# Fitting an antibody to a YdhG-like protein

How do you grip a surface that is oily in the middle and charged around the edge? This site, on a bacterial YdhG-like domain-containing protein, sets leucine, valine, methionine and aromatic side chains beside lysines and arginines. A binder has to cover the first group without stranding the charges of the second.

Target sequence: MERAVREYLADLPSPQKEICRKVRKIILDALPGTAEEFKLGVPWYDGRFYIVGLKDHVNVGFCIDGLTRKELAEFEGKGRLMRHIKIHALREIDHDKLVKLVQ

Starting antibody Fv: VH: QVQLQQSGAELVRPGTSVKISCKASGYTFTGYYIGWVKQRPGHGLEWIGDISMNNGKTNYNEKFKGKATLTADTSSSTAYMQLSSLTSEDSAVYFCATVQFGLGYWGQGTTLTVSS VL: DIQMTQSSSSFSVSLGDRTTITCKASEDIDDDYAWFQQKPGNAPRLLISGNVGRQTGVPSRFSGSGSGKDYTLSITSLQTEDVATYYCQQYLNTPITFGGGTKLEIK

The two are predicted to dock like this:
């Protein structure tokens, strides 16, 4: 784990801290050998996925280049290059959906 | 850490073309874009367009189509902007920047002066 | 195209005071906004993005807020190094557009 990522996660308030750590584990388990980097103020995975703790939720962000309109329906936001899903509590984490989306 | 290094200042005559480079280092994203911005005194910041450093896909501000041509050498992490048919209206500082959401990390800028 | 309007072109503010800079979008931009700081002779510096928040190395006295069409950059306890021009940006749709900038000065 990169030092900057470790420090970022440690400084998050609860429940964002616990949510981000669980999401991170799911991503790393699903994509063995994934590059983890701290850029633009958040952790990134293969330069395609990020996690961020916000005021009252966590966003898991996704690069949407090359996705169909049907695939885009799985995401929130209206961004050109990046979309996300919102997670407000640990129980909202859908392991199988996350694994599917990172593929 | 992340650095965008732009080519040096240019002084050119009207009607010519110029090519400005932007080399990214320490930025190991797969599928990031490099965007280009024009800044003139009193005119603020104008987004020209961006280019994928993965596959070369371009997006242009309609205002700059025909003026700017964006290219990339993905193996060297270098983006290029060619400006053609130069006029005094093209005199400005031009910045490159990373794009993931909006603009992120910025190059130092390249001053272009078009003088008769 | 989405227009971004910063109503004030410049402010003079006392050292240590709080100030706010506002930016209005011509349509709802779904929190796809950013704030940049630019000092003379330098490139703009990203301070805050709506999707990822305050950037590393940006002092906690800077904060962004707003929704829909109306966005605000707040600077508390103003310091001398905060003298700069501040730009907002929307990145919801192309063309990416910026506000006209607000120059912040110390009284």
């Amino acid at each position: 784990m990169e030092r900057a990522v470790r420090e970022y996660l440690a400084d998050l308030p609860s429940p964002q801290k616990e949510i981000c750590r669980k999401v991170r584990k799911i991503i790393l388990d699903a994509l063995p050998g994934t590059a983890e980097e701290f850029k633009l103020g958040v952790p990134w995975y293969d330069g395609r996925f990020y996690i961020v703790g916000l005021k009252d939720h966590v966003n898991v962000g996704f690069c949407i280049d090359g996705l169909t309109r049907k695939e885009l329906a799985e995401f929130e936001g209206k961004g050109r290059l990046m979309r996300h899903i919102k997670i407000h509590a640990l129980r909202e984490i859908d392991h199988d959906k996350l694994v599917k989306l990172v593929q | 850490q992340v650095q965008l290094q732009q080519s040096g200042a240019e002084l050119v005559r009207p009607g010519t073309s110029v090519k400005i480079s932007c080399k990214a280092s320490g930025y190991t994203f797969t599928g990031y874009y490099i965007g280009w911005v024009k800044q003139r005194p009193g005119h603020g910041l104008e987004w020209i367009g961006d280019i994928s450093m993965n596959n070369g896909k371009t997006n242009y501000n309609e205002k700059f189509k025909g003026k700017a041509t964006l290219t990339a050498d993905t193996s060297s992490s270098t983006a290029y902007m060619q400006l053609s048919s130069l006029t005094s209206e093209d005199s400005a500082v031009y910045f490159c920047a990373t794009v993931q959401f909006g603009l992120g990390y910025w190059g130092q800028g390249t001053t272009l002066t078009v003088s008769s | 195209d989405i227009q971004m309007t910063q109503s004030s072109s410049s402010f003079s503010v006392s050292l240590g005071d709080r100030t706010t800079i506002t930016c209005k979008a011509s349509e709802d931009i779904d929190d796809d906004y950013a704030w940049f700081q630019q000092k003379p002779g330098n490139a703009p510096r990203l301070l805050i993005s709506g999707n990822v928040g305050r950037q590393t190395g940006v002092p906690s006295r800077f904060s962004g807020s707003g929704s829909g069409k109306d966005y605000t950059l707040s600077i508390t306890s103003l310091q001398t190094e905060d003298v700069a021009t501040y730009y907002c940006q929307q990145y919801l749709n192309t063309p990416i557009t910026f506000g006209g900038g607000t120059k912040l000065e110390i009284k």

All structures and binding changes here are computed, and none is measured at the bench. H: and L: mark the antibody's heavy and light chains, each numbered sequentially, and unprefixed residues belong to the target. Each variant is built on, and compared with, the best design so far: the template.

## H:Val99→Leu + L:Asn51→Tyr

This pair is predicted to be damaging. In the template, H:Val99 rests against Leu81, while L:Asn51 grazes a patch including Tyr50, Asn59 and His84. Both replacements are larger, so crowding is plausible, but the variant has no reliable docked arrangement to inspect.

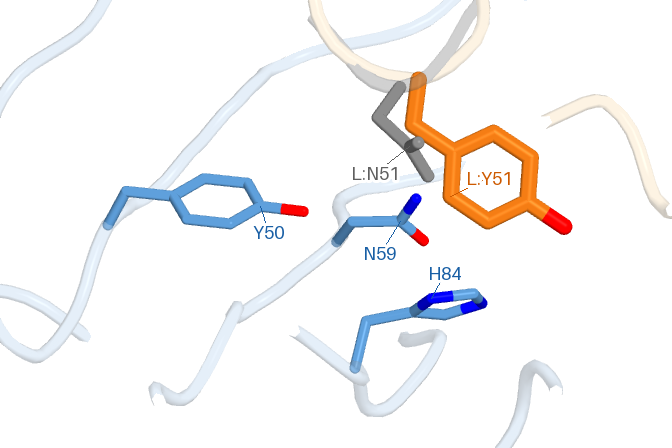
L:Asn51→Tyr near Tyr50, Asn59 and His84, with the old side chain gray, the new one orange and target residues blue. Only one of the repeated predictions is pictured each time, with dashes for its possible hydrogen bonds; only those that persist from model to model count as bonds in the text.

## L:Val52→Leu + L:Thr94→Ile

Together, these are predicted to be advantageous. L:Leu52 keeps valine's contacts with Val42 and Tyr50 and also reaches Leu40, plausibly covering more nonpolar surface. L:Ile94 lies against Arg80, as threonine did, and L:Thr56 picks up Phe38. We cannot divide the credit, and both mutations enter the template.

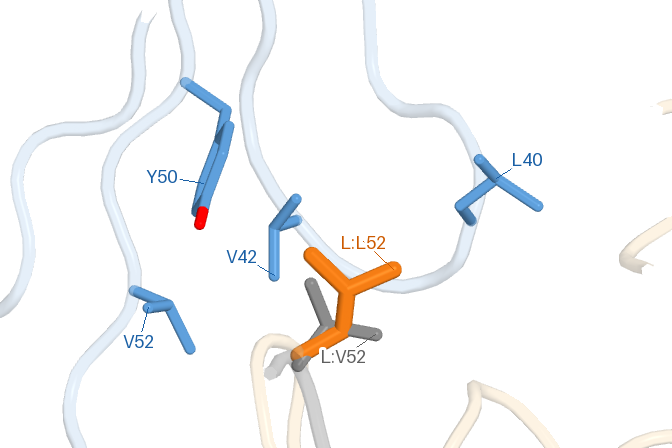
L:Val52→Leu with Leu40, Val42, Tyr50 and Val52.

## L:Leu92→Glu + L:Ile94→Val

Here the prediction is damaging. L:Glu92 still lies along Lys78, and L:Val94 along Arg80, so the contacts leave the loss unexplained. Notice that placing an acid beside a lysine yields no modelled salt bridge.

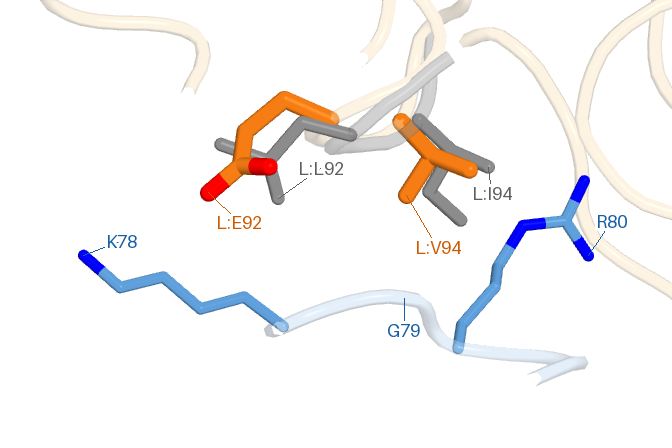
L:Leu92→Glu + L:Ile94→Val beside Lys78, Gly79 and Arg80.

## H:Gln100→Asn + L:Asp32→Glu

These mutations are predicted to be tolerated, with essentially no change. The shorter H:Asn100 keeps Leu40 but gives up Trp44 and Met82, and H:Gly26 loses its backbone hydrogen bond to Lys39. Either acid at L:32 only skims Lys78 and Gly79. Those lost contacts seem to cost little, but with no gain, the template stays.

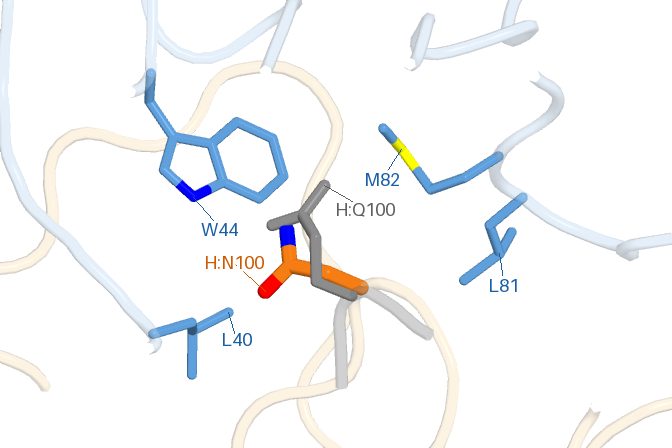
H:Gln100→Asn among Leu40, Trp44, Leu81 and Met82.

## H:Tyr105→Ser + L:Thr56→Ser

Two serines are predicted to be damaging. H:Tyr105 both covers Leu40 and hydrogen-bonds to its backbone, and serine does neither. L:Ser56 only brushes Phe38, where threonine sat snugly. L:Gln55 also loses its hold on Leu40, and H:Val2 leaves Lys39, suggesting that this whole edge loosens.

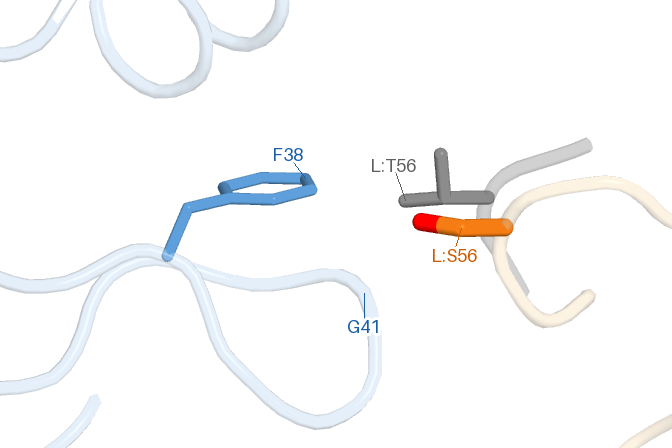
L:Thr56→Ser near Phe38 and Gly41.

## H:Asp50→Tyr + L:Leu52→Tyr

We get a strongly damaging prediction, with no trustworthy complex. The first mutation removes the acid that forms a salt bridge with Arg80. The second puts a bulky, hydroxyl-bearing ring where leucine fits against Leu40, Val42 and Tyr50. Either could be responsible.

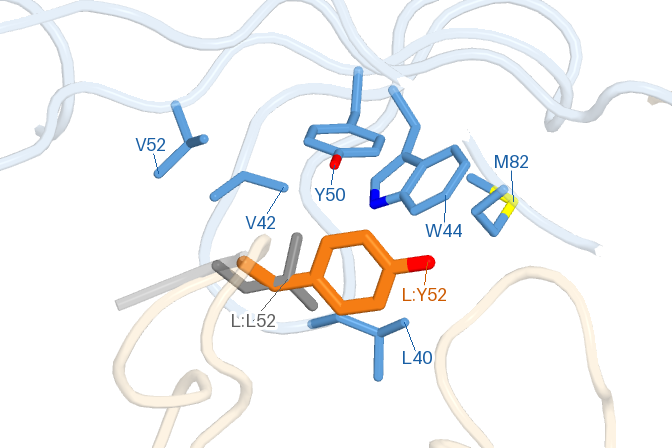
L:Leu52→Tyr amid Leu40, Val42, Trp44, Tyr50, Val52 and Met82.

## H:Tyr105→Met + L:Gly50→Val

This combination is predicted to be severely damaging. Methionine still touches Leu40, but tyrosine's hydrogen bond is gone. L:Val50 loses glycine's faint contact with Leu54. Farther away, H:Phe101 leaves Trp44 and H:Thr30 leaves Arg48, so the fit may shift more widely.

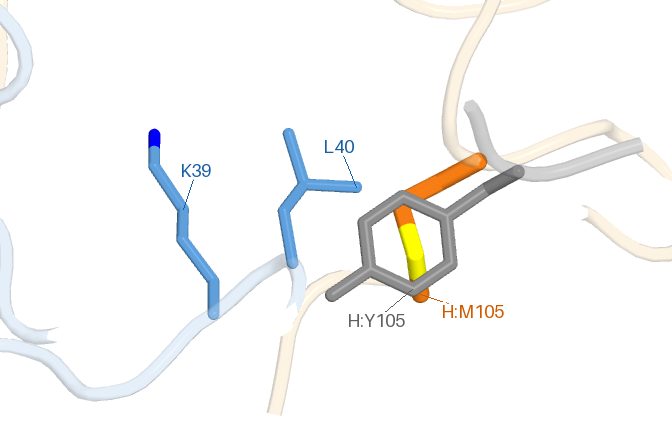
H:Tyr105→Met beside Lys39 and Leu40.

## H:Asp50→Leu + L:Leu92→Asp

The predicted effect is heavily damaging, and the binder finds no dependable placement. Leucine cannot pair with Arg80 as H:Asp50 does, and aspartate offers less hydrocarbon to lie along Lys78. The broken salt bridge is a natural suspect, though the earlier variant with an acid at L:92 also lost ground.

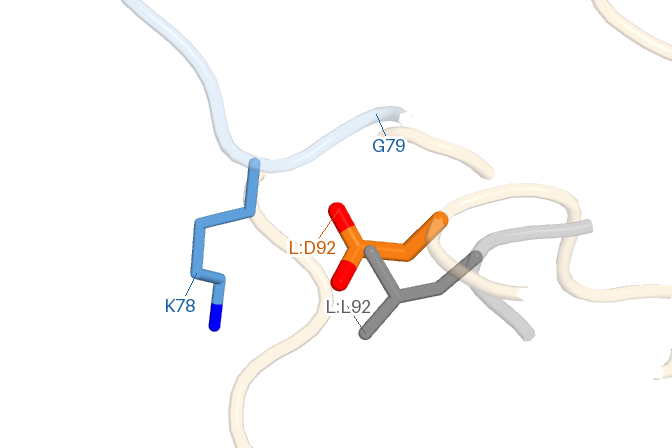
L:Leu92→Asp near Lys78 and Gly79.

## H:Gln100→Asn + L:Leu52→Glu

For this pair, the prediction is sharply damaging, with no credible docking. We have already seen H:Asn100 tolerated alongside another mutation, so suspicion falls on L:Glu52. Burying a carboxylate against Leu40, Val42 and Tyr50 would strip away its water without supplying a countercharge.

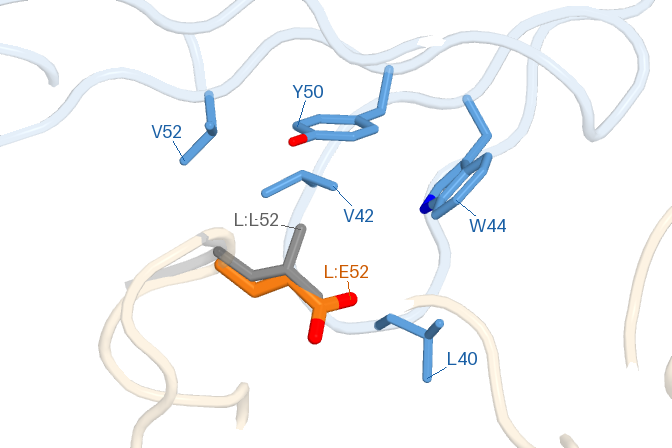
L:Leu52→Glu amid Leu40, Val42, Trp44, Tyr50 and Val52.

## H:Tyr27→Leu + L:Gly50→Asp

This variant comes out as damaging in the prediction. Neither side chain at H:27 holds a stable target contact, and L:Asp50 skims Leu54 just as glycine does. H:Thr30 loses Arg48, but the contacts offer little further explanation.

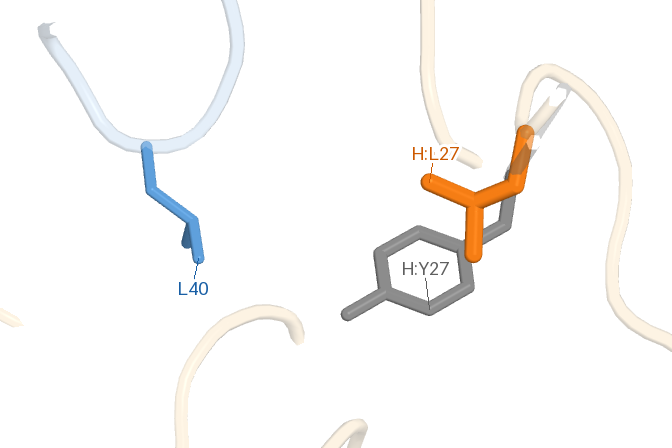
H:Tyr27→Leu, shown with Leu40.

## H:Phe101→Val + L:Leu92→Gln

These changes are predicted to be advantageous. Phenylalanine touches Trp44, Tyr50 and Met82, whereas valine keeps only Trp44, and L:Thr56 also leaves Phe38. L:Gln92 retains Lys78, where a neutral polar side chain may suit the charged surroundings. The contacts don't account for the gain, but both mutations join the template.

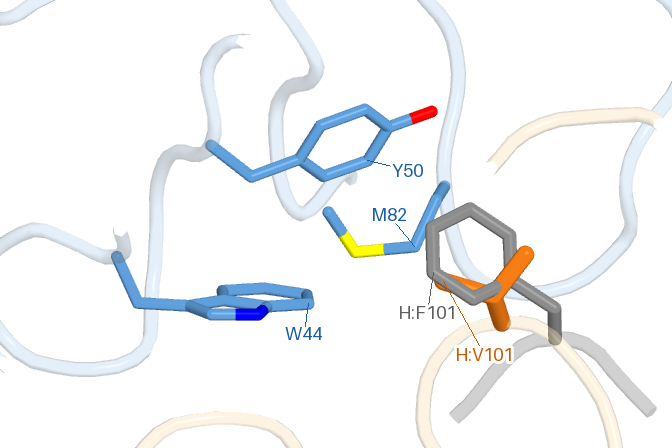
H:Phe101→Val facing Trp44, Tyr50 and Met82.

## H:Tyr32→Asp + H:Val99→Ala

The prediction for this pair is advantageous. Neither residue at H:32 makes a lasting target contact, and H:Ala99 merely grazes Arg80 and Leu81, where valine pressed on Leu81. The gains lie elsewhere: H:Thr28 makes a backbone hydrogen bond to Glu37, H:Gln100 reaches Met82 and H:Tyr105 meets Lys39, although L:Leu52 loses Val42. Perhaps smaller side chains let the heavy-chain loops settle. We carry both forward.

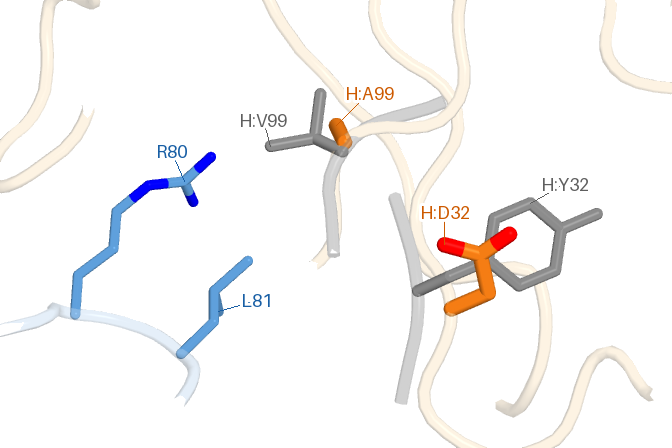
H:Tyr32→Asp + H:Val99→Ala, shown with Arg80 and Leu81.

## H:Gly104→Thr + L:Asn51→Asp

A strongly damaging prediction follows, and no convincing complex forms. H:Gly104 sits at the fringe of Leu40, and L:Asn51 at the fringe of Tyr50, Val52 and His84. Threonine may constrain the loop, or aspartate may bring an unpaired charge too close.

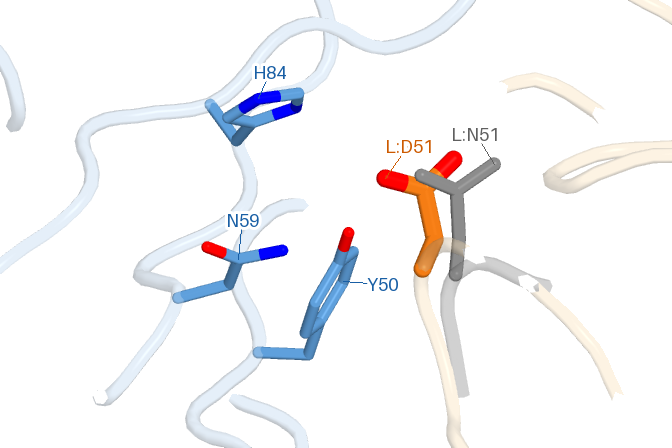
L:Asn51→Asp near Tyr50, Asn59 and His84.

## H:Tyr105→Asp + L:Leu52→Phe

Together these are predicted to be severely damaging. L:Phe52 adds Val42, Trp44 and Val52 to leucine's partners, H:Val101 gains Met82, and H:Asp32 forms a salt bridge with Lys39. But H:Asp105 abandons Lys39 and Leu40, hydrogen bond included, and L:Gln92 loses a backbone hydrogen bond with Arg80. The new contacts apparently cannot make up for those losses.

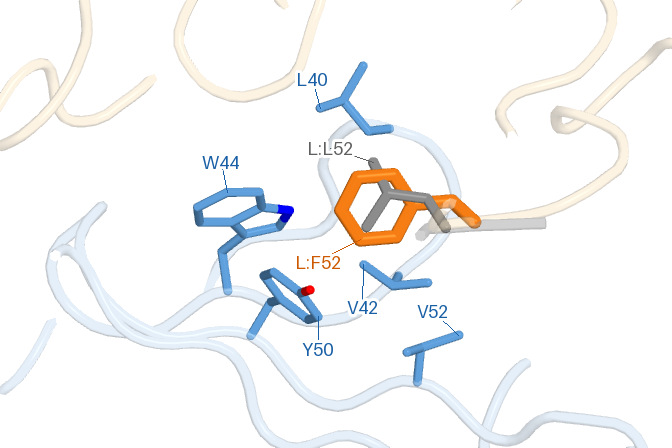
L:Leu52→Phe amid Leu40, Val42, Trp44, Tyr50 and Val52.

## L:Asn51→Val + L:Gln55→Phe

Swapping these amides for hydrocarbons is predicted to be heavily damaging. L:Val51 remains peripheral. L:Phe55 still touches Leu40 but cannot replace glutamine's hydrogen bond to its backbone, which may leave a polar group unsatisfied. The backbone bond between L:Gln92 and Arg80 also disappears.

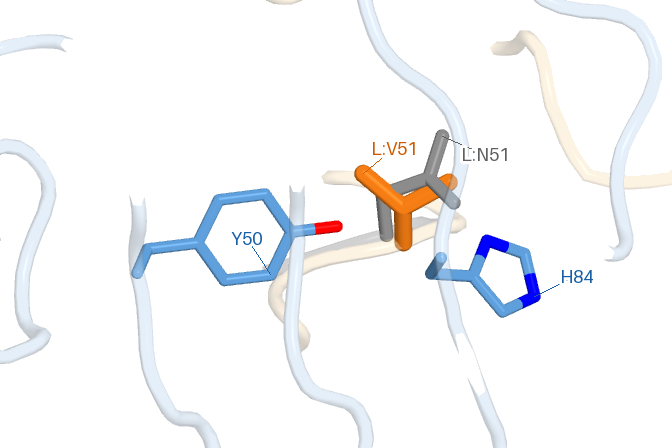
L:Asn51→Val near Tyr50 and His84.

## What this target wants

The best design carries H:Tyr32→Asp + H:Val99→Ala + H:Phe101→Val + L:Val52→Leu + L:Leu92→Gln + L:Thr94→Ile. It is predicted to bind far better than the start, with a confidently modelled interface.

Final sequence: VH: QVQLQQSGAELVRPGTSVKISCKASGYTFTGDYIGWVKQRPGHGLEWIGDISMNNGKTNYNEKFKGKATLTADTSSSTAYMQLSSLTSEDSAVYFCATAQVGLGYWGQGTTLTVSS VL: DIQMTQSSSSFSVSLGDRTTITCKASEDIDDDYAWFQQKPGNAPRLLISGNLGRQTGVPSRFSGSGSGKDYTLSITSLQTEDVATYYCQQYQNIPITFGGGTKLEIK

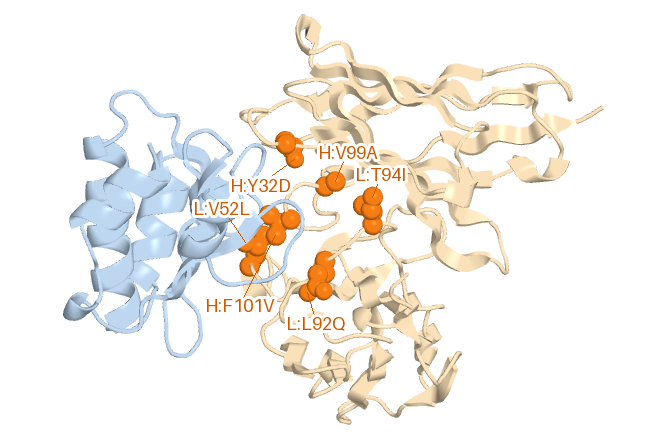
The final complex, with the target pale blue, the binder pale orange and side chains that differ from the start as orange spheres.

Because the mutations come in pairs, our lessons about single positions are inferences. Around Leu40, the predictions favor side chains that both cover it and hydrogen-bond to its backbone: H:Tyr105 and L:Gln55. They favor a medium aliphatic residue at L:52, against Leu40 and Tyr50, and compact ones at H:99 near Leu81 and H:101 on Trp44, beside H:Gln100.

At the charged edge, they favor the acid H:Asp50 paired with Arg80, L:Ile94 along that same arginine, and neutral L:Gln92 against Lys78.

They disfavor acids at L:92, rings or an acid at L:52, and replacing L:Gly50 or L:Asn51, however light their contacts. Above all, the predictions argue against giving up the hydrogen bonds to Leu40 or the salt bridge to Arg80.